Researcher: The target is 1-acyl-sn-glycerol-3-phosphate acyltransferase from an Acidobacteriota bacterium, possibly a single domain of it: MEIDPARSYVFLANHQSLFDIPLLLATVPGPVRMMAKRSLFRIPIFGWALSAGGFIPIDRGDRSTARDSFASAIAHIRGGTSILLFPEGTRSLEDTLLTFQRGGFLLALKSGLPIVPVGIRGTRAVQRKGAWTIVPGPVSISYGTPIDTASYGVRRKKELIEEVRRRVAELAGLAVGEEEAS

The starting design is a 92-residue minibinder: SRRRRSVRDVFDAMLALMAERRREGGVITAEVIQRLIAIARGKVRRLLKEDGESVDALARRLRELLRDHDLSKEEKTALLLLGAVIEEERRR

Structure prediction before any mutation:
């Protein structure tokens, strides 16, 4: 199954750098709205650019704010756009894949959209978390084959998370860790 | 004398590079994004050093670019990268 720009997807990417955001925005096929950690919106000029670009803020710990962000994502999906987010919830400080949060999977299951796993390599070395200096270096972005979520359903969410995590790790060149219970 | 450069000129130069890449049948790659950053950084530093601009003025003018319409993916990309470059200079 190839990615069709006329269809909507939930893109789930690993995250290593603030520059993952513009890199993904520039390369993702089709119309997309990206979700970004709310704290990034408070960075003076960059956060303001996120707001103007129509990024959807997301919180990990506030249920009412998370519910609003989820509803906004659903509305954009129904308007014909894809949603892209980082299931790790933050940038990884090492060449490891963090535990995946469930929100993006619930979004895909509720909307009935396929999940596209995305692997990013090399951006941590180009710009580390907490730094703004950019060092030239090799970077790649790999978009995987869409995964049909309808065949999983909510009851098989754990299997879906494990499959997507495996695919993201493979695309990003990261070691596949032990399975996560959630 | 020549026209003064502005943050709008930097923004337009970044868009032109992406458009040139697409005309050549290519896609926007990570290498293109790194080139955009290098171009933006050089031009922003020139505005600050040679034209007497301030970081605050560049930020305000970038805000003016944002206010006018729905932005394409390329325009959003250029905006985010240029915003990051200006933020980088603010922190130096």
């Amino acid at each position: 199954m190839e990615i069709d720009p006329a269809r909507s997807y939930v893109f789930l990417a690993n995250h290593q750098s603030l520059f993952d955001i513009p890199l993904l925005l520039a390369t993702v096929p089709g119309p997309v709205r990206m979700m970004a950690k709310r704290s990034l919106f408070r960075i003076p000029i960059f956060g303001w650019a996120l707001s103007a670009g129509g990024f959807i803020p997301i919180d990990r710990g506030d249920r009412s704010t998370a519910r609003d962000s989820f509803a906004s994502a659903i509305a954009h999906i129904r308007g014909g756009t894809s949603i892209l987010l980082f299931p790790e919830g933050t940038r990884s400080l090492e060449d490891t894949l963090l535990t995946f949060q469930r929100g993006g999977f619930l979004l895909a299951l509720k909307s009935g959209l396929p999940i596209v796993p995305v692997g990013i390599r090399g951006t941590r070395a180009v710009q580390r978390k907490g730094a703004w200096t950019i060092v030239p270096g090799p970077v790649s972005i790999s978009y995987g084959t869409p995964i049909d979520t309808a065949s999983y359903g909510v009851r098989r969410k754990k299997e879906l998370i494990e499959e997507v995590r495996r695919r993201v790790a493979e695309l990003a060149g990261l070691a596949v860790g032990e399975e996560e219970a959630s | 004398s020549r026209r003064r450069r502005s943050v709008r000129d930097v923004f337009d130069a970044m868009l032109a590079l992406m458009a040139e890449r697409r005309r050549e049948g290519g896609v926007i790659t990570a290498e293109v994004i790194q080139r955009l950053i290098a171009i933006a950084r050089g031009k922003v530093r020139r505005l600050l050093k040679e034209d007497g601009e301030s970081v605050d003025a560049l930020a305000r003018r970038l805000r003016e670019l944002l206010r006018d319409h729905d932005l394409s993916k390329e325009e959003k990309t250029a905006l985010l990268l240029l915003g990051a470059v200006i933020e980088e200079e603010r922190r130096r």

How does it sit?

Modeller: All structures and binding outcomes here are computational estimates, not measurements. The binder's helix 2 lies against the target's Phe19, Leu23, Ile134 and Val139, and helix 3 against its Ile45, Trp48 and Ala52. On helix 4, binder Leu80 nestles among the target's Pro22, Phe46, Ala49, Leu50 and Phe55, while binder Lys73 hydrogen-bonds to the backbone of target Val28 and Gly30.

Researcher: Binder Ala30 touches target Val139, and binder Arg63 touches target Trp48. Does A30L with R63Y reduce the binder's hold?

Modeller: Yes, the predicted hold is reduced. The tyrosine stays on Trp48 and the leucine adds target Leu23 and Val126, but binder Gln34 loses its backbone hydrogen bond to target Gly137. The extra bulk may displace neighbours.

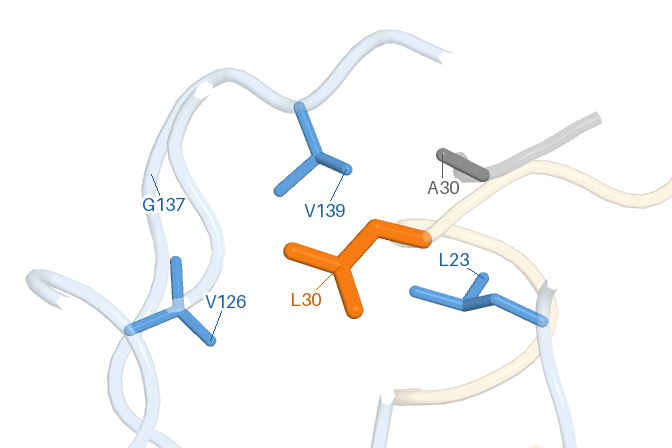
A30L near target Leu23, Val126 and Val139, with the old side chain gray, the new one orange and target residues blue. These views use one predicted model apiece and draw its polar contacts as dashes; the text follows the consensus of the predictions, so the two can differ.

Researcher: Do I28A, I33T, R63L and E88Q improve recognition? In order, the original residues graze the target's Ala26 and Thr27, rest against Leu23 and Ala26, meet Trp48, and meet Trp132.

Modeller: No, predicted recognition worsens greatly. Binder Thr33 keeps only Leu23, and binder Glu87 loses its hydrogen bond to the backbone of target Ile45. Polar threonine may suit this hydrophobic patch poorly, though no edit is isolated.

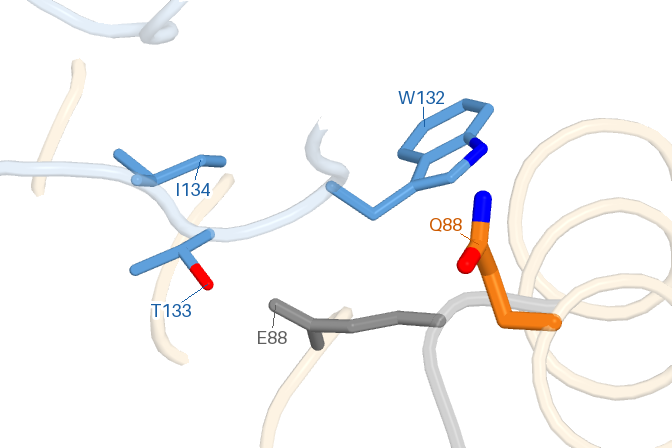
E88Q beside target Trp132, Thr133 and Ile134.

Researcher: What happens to binding with L66F, L79Q, L80E and R90I? Binder Leu80 fills its hydrophobic pocket, and the other three touch target Ala52, Ala49 and Pro44, respectively.

Modeller: It is predicted to fall sharply. The mutant has no reliable placement, so contacts cannot explain it. Burying a charge at binder position 80 is one plausible cost.

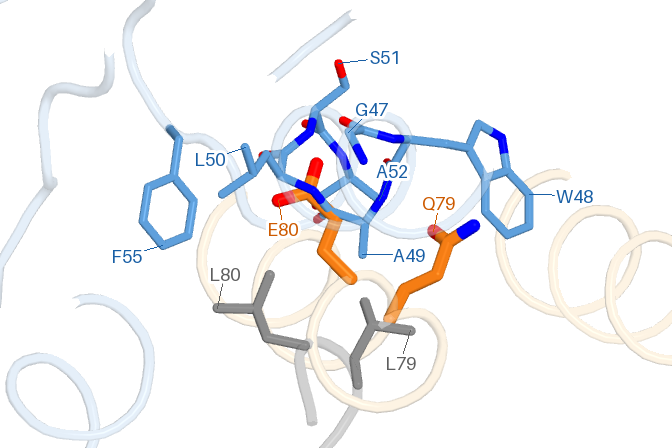
L80E and L79Q, laid onto the earlier design's pose, near target Ala49, Leu50 and Phe55.

Researcher: Do E31R and E87I push affinity up or down? Binder Glu31 has no lasting contact, while Glu87 touches target Ile43 and Trp132 besides bonding to Ile45.

Modeller: Neither direction, the prediction suggests. The isoleucine lies against target Ile45, Phe46 and Trp132, perhaps offsetting the lost hydrogen bond with nonpolar contact.

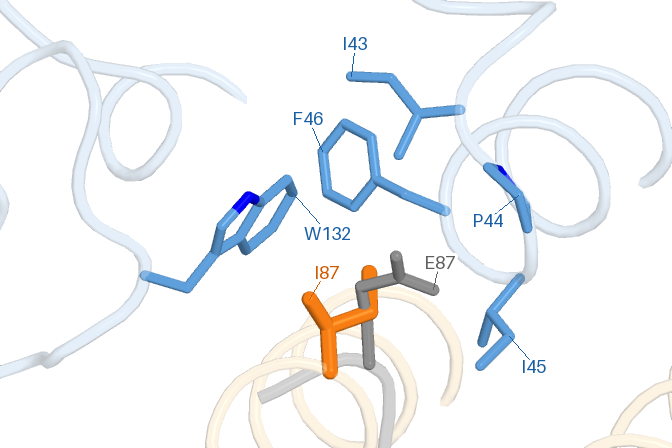
E87I among target Ile43, Ile45, Phe46 and Trp132.

Researcher: Is I33Y with L80E deleterious? These replace the isoleucine on target Leu23 and Ala26, and the pocket leucine.

Modeller: Yes, severely so in the prediction. The tyrosine hydrogen-bonds to the backbone of target Phe19 and Leu23, but the binder shifts, and the glutamate misses target Leu50 and Phe55. A carboxylate probably pays heavily for leaving water here, though the tyrosine may contribute.

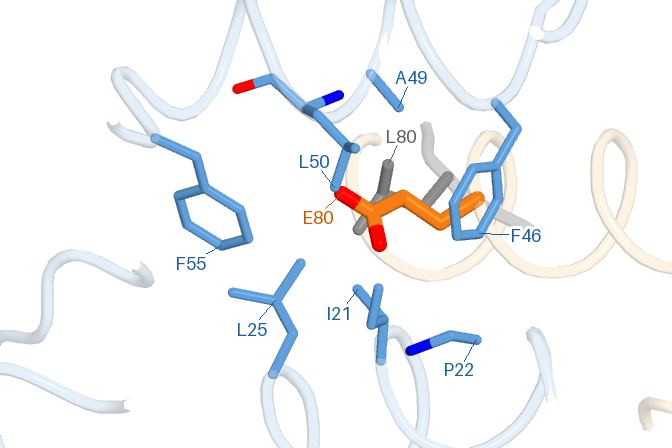
L80E near target Pro22, Phe46, Leu50 and Phe55.

Researcher: Do K73R and E87K loosen the hold? Both original residues bond to target backbone, and the lysine also touches target Leu25.

Modeller: Yes, the modelled hold weakens. Binder Arg73 preserves both backbone bonds, whereas Lys87 loses the one to target Ile45. E87I loses that too, so the charge reversal may matter more.

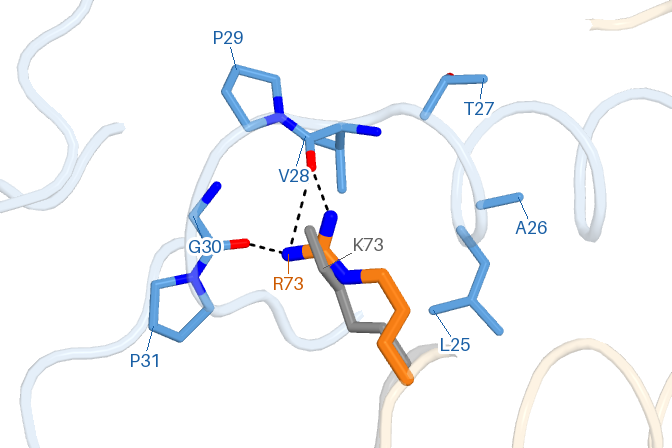
K73R beside target Leu25, Val28 and Gly30.

Researcher: Binder Glu87 and Glu88 both lean on target Trp132. Does E87L with E88R confer better recognition?

Modeller: No, computed recognition worsens. The arginine stays on Trp132, but the leucine touches only target Ile43 and Phe46, without the backbone bond. It may compensate less well than isoleucine, or the added positive charge may be unwelcome.

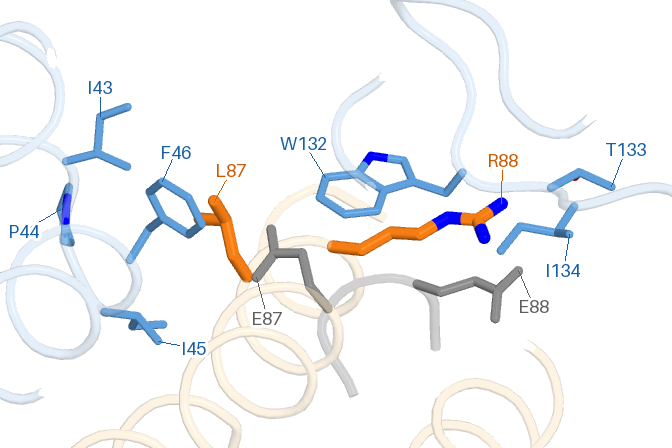
E87L and E88R near target Ile43, Phe46 and Trp132.

Researcher: What happens in the R63V, I86M mutant? The old side chains meet target Trp48 and Ile45, respectively.

Modeller: Predicted binding likely stays put. Both replacements keep those partners, suggesting some tolerance of shape. The starting sequence remains the working design.

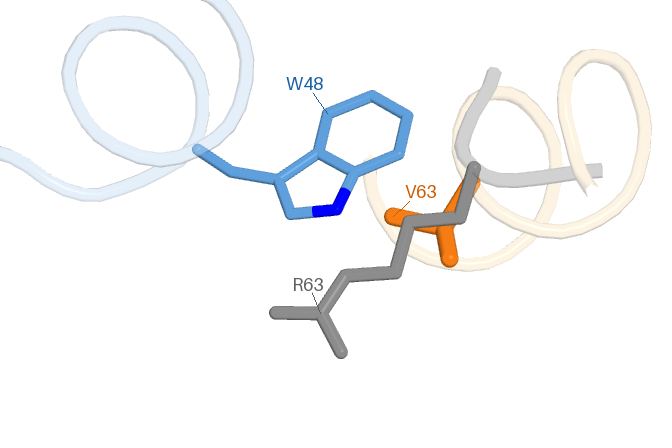
R63V against target Trp48.

Researcher: Which way do Q34F and R91Q move affinity? Binder Gln34 bonds to the backbone of target Gly137, and binder Arg91 rests on target Trp132.

Modeller: Up, by prediction, and this becomes the working design. The new glutamine keeps Trp132, while the phenylalanine trades the hydrogen bond for contact with target Phe19, Val126 and Pro136. Covering that hydrophobic patch plausibly helps, although the edits are not separated.

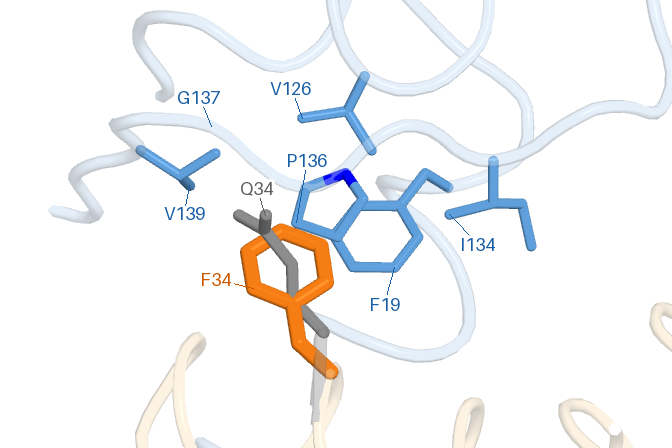
Q34F among target Phe19, Val126, Pro136 and Gly137.

Researcher: Are I33V and I37Y deleterious? In the working design, these isoleucines touch target Phe19 and Ile134, respectively.

Modeller: No, they are predicted to be advantageous, and both carry forward. The valine meets target Phe19 and Leu23. The tyrosine keeps Ile134 and hydrogen-bonds to its backbone, though binder Arg41 and Glu88 lose their bonds there. Binder Phe34 gains target Ile134 and Val139, so helix 2 may seat more snugly.

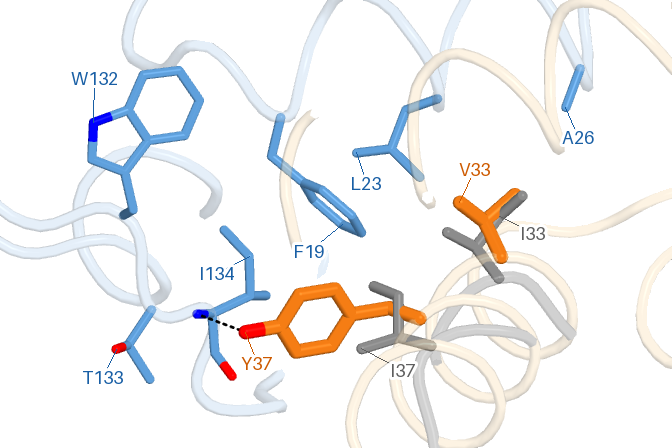
I33V and I37Y near target Phe19, Leu23 and Ile134.

Researcher: Do A30V, L62F, K73R and A84M reduce the hold? In order, the old residues skim the target's Leu23, Thr27 and Val139, touch Trp48, bond to Val28 and Gly30, and meet Phe46 and Trp132.

Modeller: No, the predicted hold becomes firmer, and all four join the working design. The valine engages target Leu23, Val139 and Ile141, the phenylalanine turns to target Ile45 and Ala49, and the arginine keeps the lysine's contacts. The methionine adds target Leu18, Phe19 and Ile134. Larger nonpolar side chains probably fill spare space, but no single edit can take the credit.

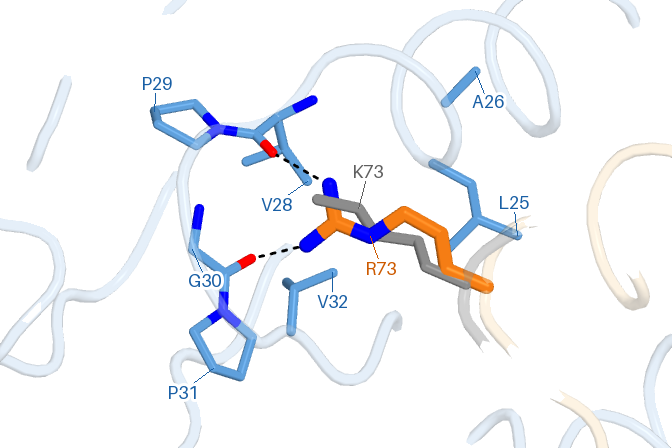
K73R alongside target Leu25, Val28 and Gly30.

Researcher: Do Y37E, R63K, R73Y and L80I improve recognition? They alter the residues on target Ile134, on Trp48, at the Val28 and Gly30 backbone, and in the pocket.

Modeller: No, recognition is expected to worsen. The lysine keeps Trp48, but the glutamate loses the bond to Ile134, the tyrosine swaps its predecessor's backbone bonds for one to target Val32, and the isoleucine misses target Phe46. Any of those losses could matter.

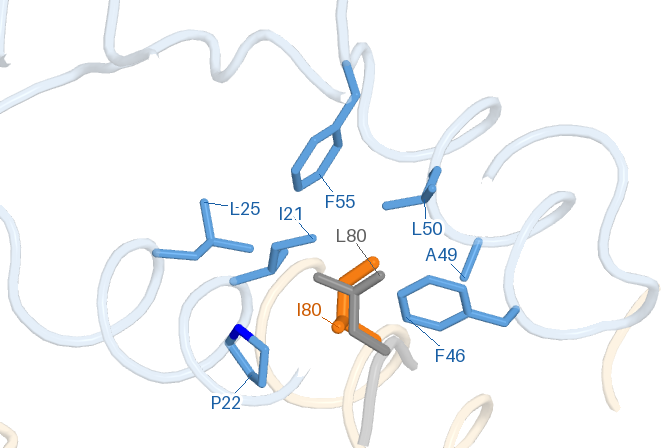
L80I among target Pro22, Phe46, Leu50 and Phe55.

Researcher: What happens with L58A and T77V? Binder Leu58 has no consistent partner, and Thr77 only brushes target Pro22, Leu25 and Ala26.

Modeller: Modelled binding likely stays level, so neither is kept. The valine settles against Leu25 and Ala26, apparently adding too little to matter.

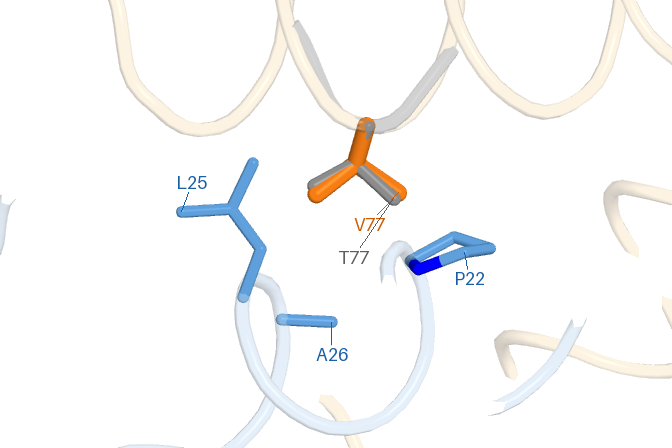
T77V beside target Pro22, Leu25 and Ala26.

Researcher: Does that same T77V push affinity up or down when paired with G83A? The glycine just grazes target Ile45.

Modeller: Neither way, as computed. The valine repeats its contacts, the alanine meets target Ile45 and Phe46, and binder Glu87 gains backbone bonds to both. The contacts don't explain why no benefit follows.

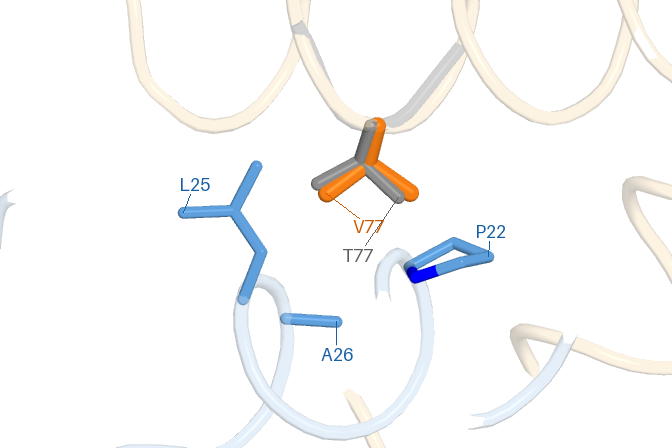
T77V with target Pro22, Leu25 and Ala26.

Researcher: Is T77V deleterious alongside D70G? Binder Asp70 sits in a loop without stable target contact.

Modeller: No, the pair is predicted to be neutral. The valine again meets target Leu25 and Ala26, while binder Gln91 leaves target Trp132. Across these pairings, closer contact at binder position 77 seems to offer little.

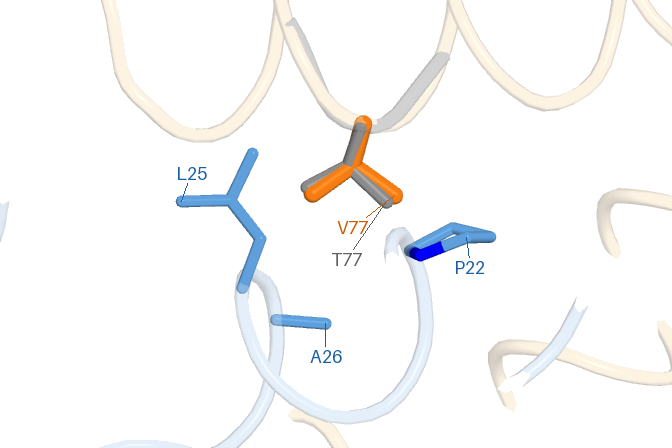
T77V near target Pro22, Leu25 and Ala26.

Researcher: Do R73N and R90L reduce the hold? The first arginine touches target Leu25 and bonds to Val28 and Gly30, and the second rests on target Pro44.

Modeller: No, the predicted hold is essentially unaffected. The asparagine retains only the Gly30 bond, and the leucine moves to target Ile45. Binder Thr77 gains a backbone bond to target Ala26, which may compensate.

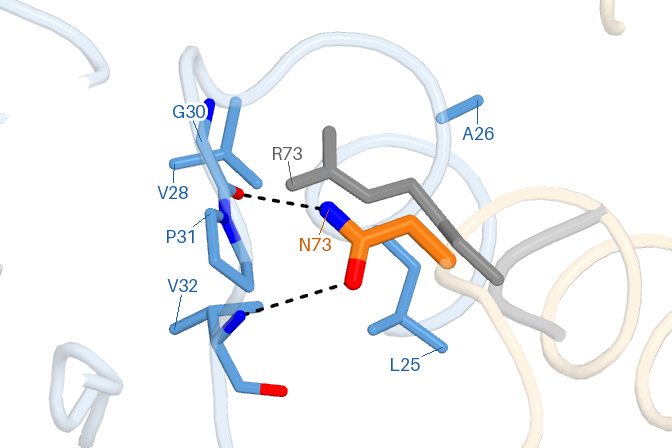
R73N near target Leu25, Ala26, Val28 and Gly30.

Researcher: On the unchanged working design, do R73K and E88D improve recognition? The arginine makes those same contacts, while the glutamate touches target Trp132 and hydrogen-bonds to Thr133.

Modeller: No, computed recognition is about the same, and neither is kept. Both replacements preserve charge and partners, which probably explains it.

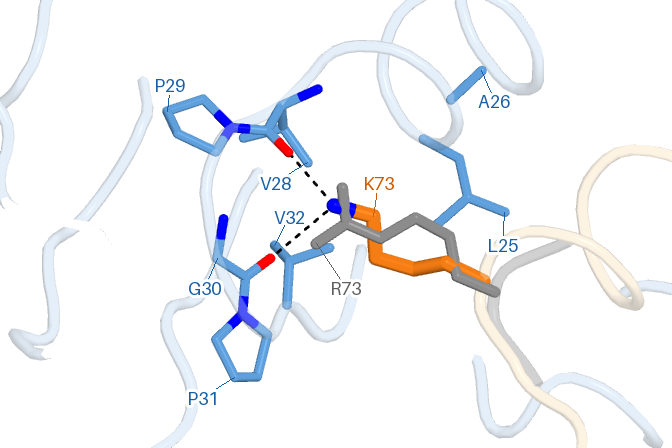
R73K beside target Leu25, Val28 and Gly30.

Researcher: Which design is best overall?

Modeller: The one carrying A30V, I33V, Q34F, I37Y, L62F, K73R, A84M and R91Q. It has a confidently modelled interface and is predicted to bind far better than the start: SRRRRSVRDVFDAMLALMAERRREGGVITVEVVFRLYAIARGKVRRLLKEDGESVDALARRFRELLRDHDLSREEKTALLLLGMVIEEERQR

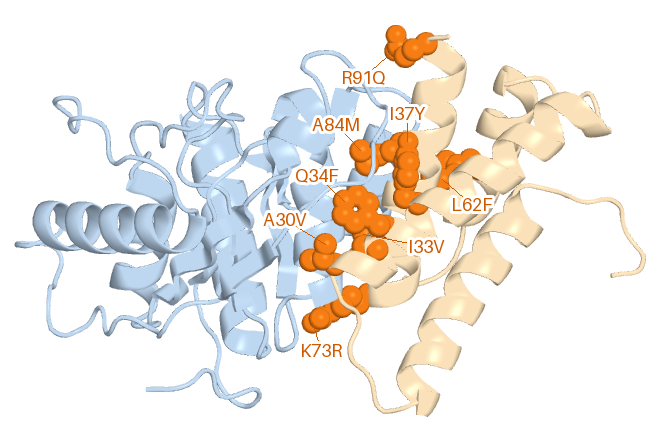
The final complex, with the target pale blue, the binder pale orange and side chains that differ from the start as orange spheres.

Researcher: What does this target want from a binder?

Modeller: The predictions favor broad hydrophobic coverage, with the caveat that the edits come in groups. On binder helix 2, that means valines at 30 and 33 against target Leu23, an aromatic ring at 34 between target Phe19 and Pro136, and a tyrosine at 37 bonding to the backbone of target Ile134. Binder Phe62 and Leu66 cover the surface around target Ala49, binder Leu80 fills the pocket, and the long, flexible Met84 spans target Phe19, Phe46 and Trp132.

Polar positions allow more choice: lysine or arginine at binder 73 for the target's backbone, and glutamate or aspartate at 88 for target Thr133. Extra nonpolar contact at binder 77 and 83 brings no evident gain. The predictions disfavor combinations that put threonine at binder 33, glutamate at 37 or positive charge at 87 or 88, and strongly disfavor those placing glutamate in the pocket at 80.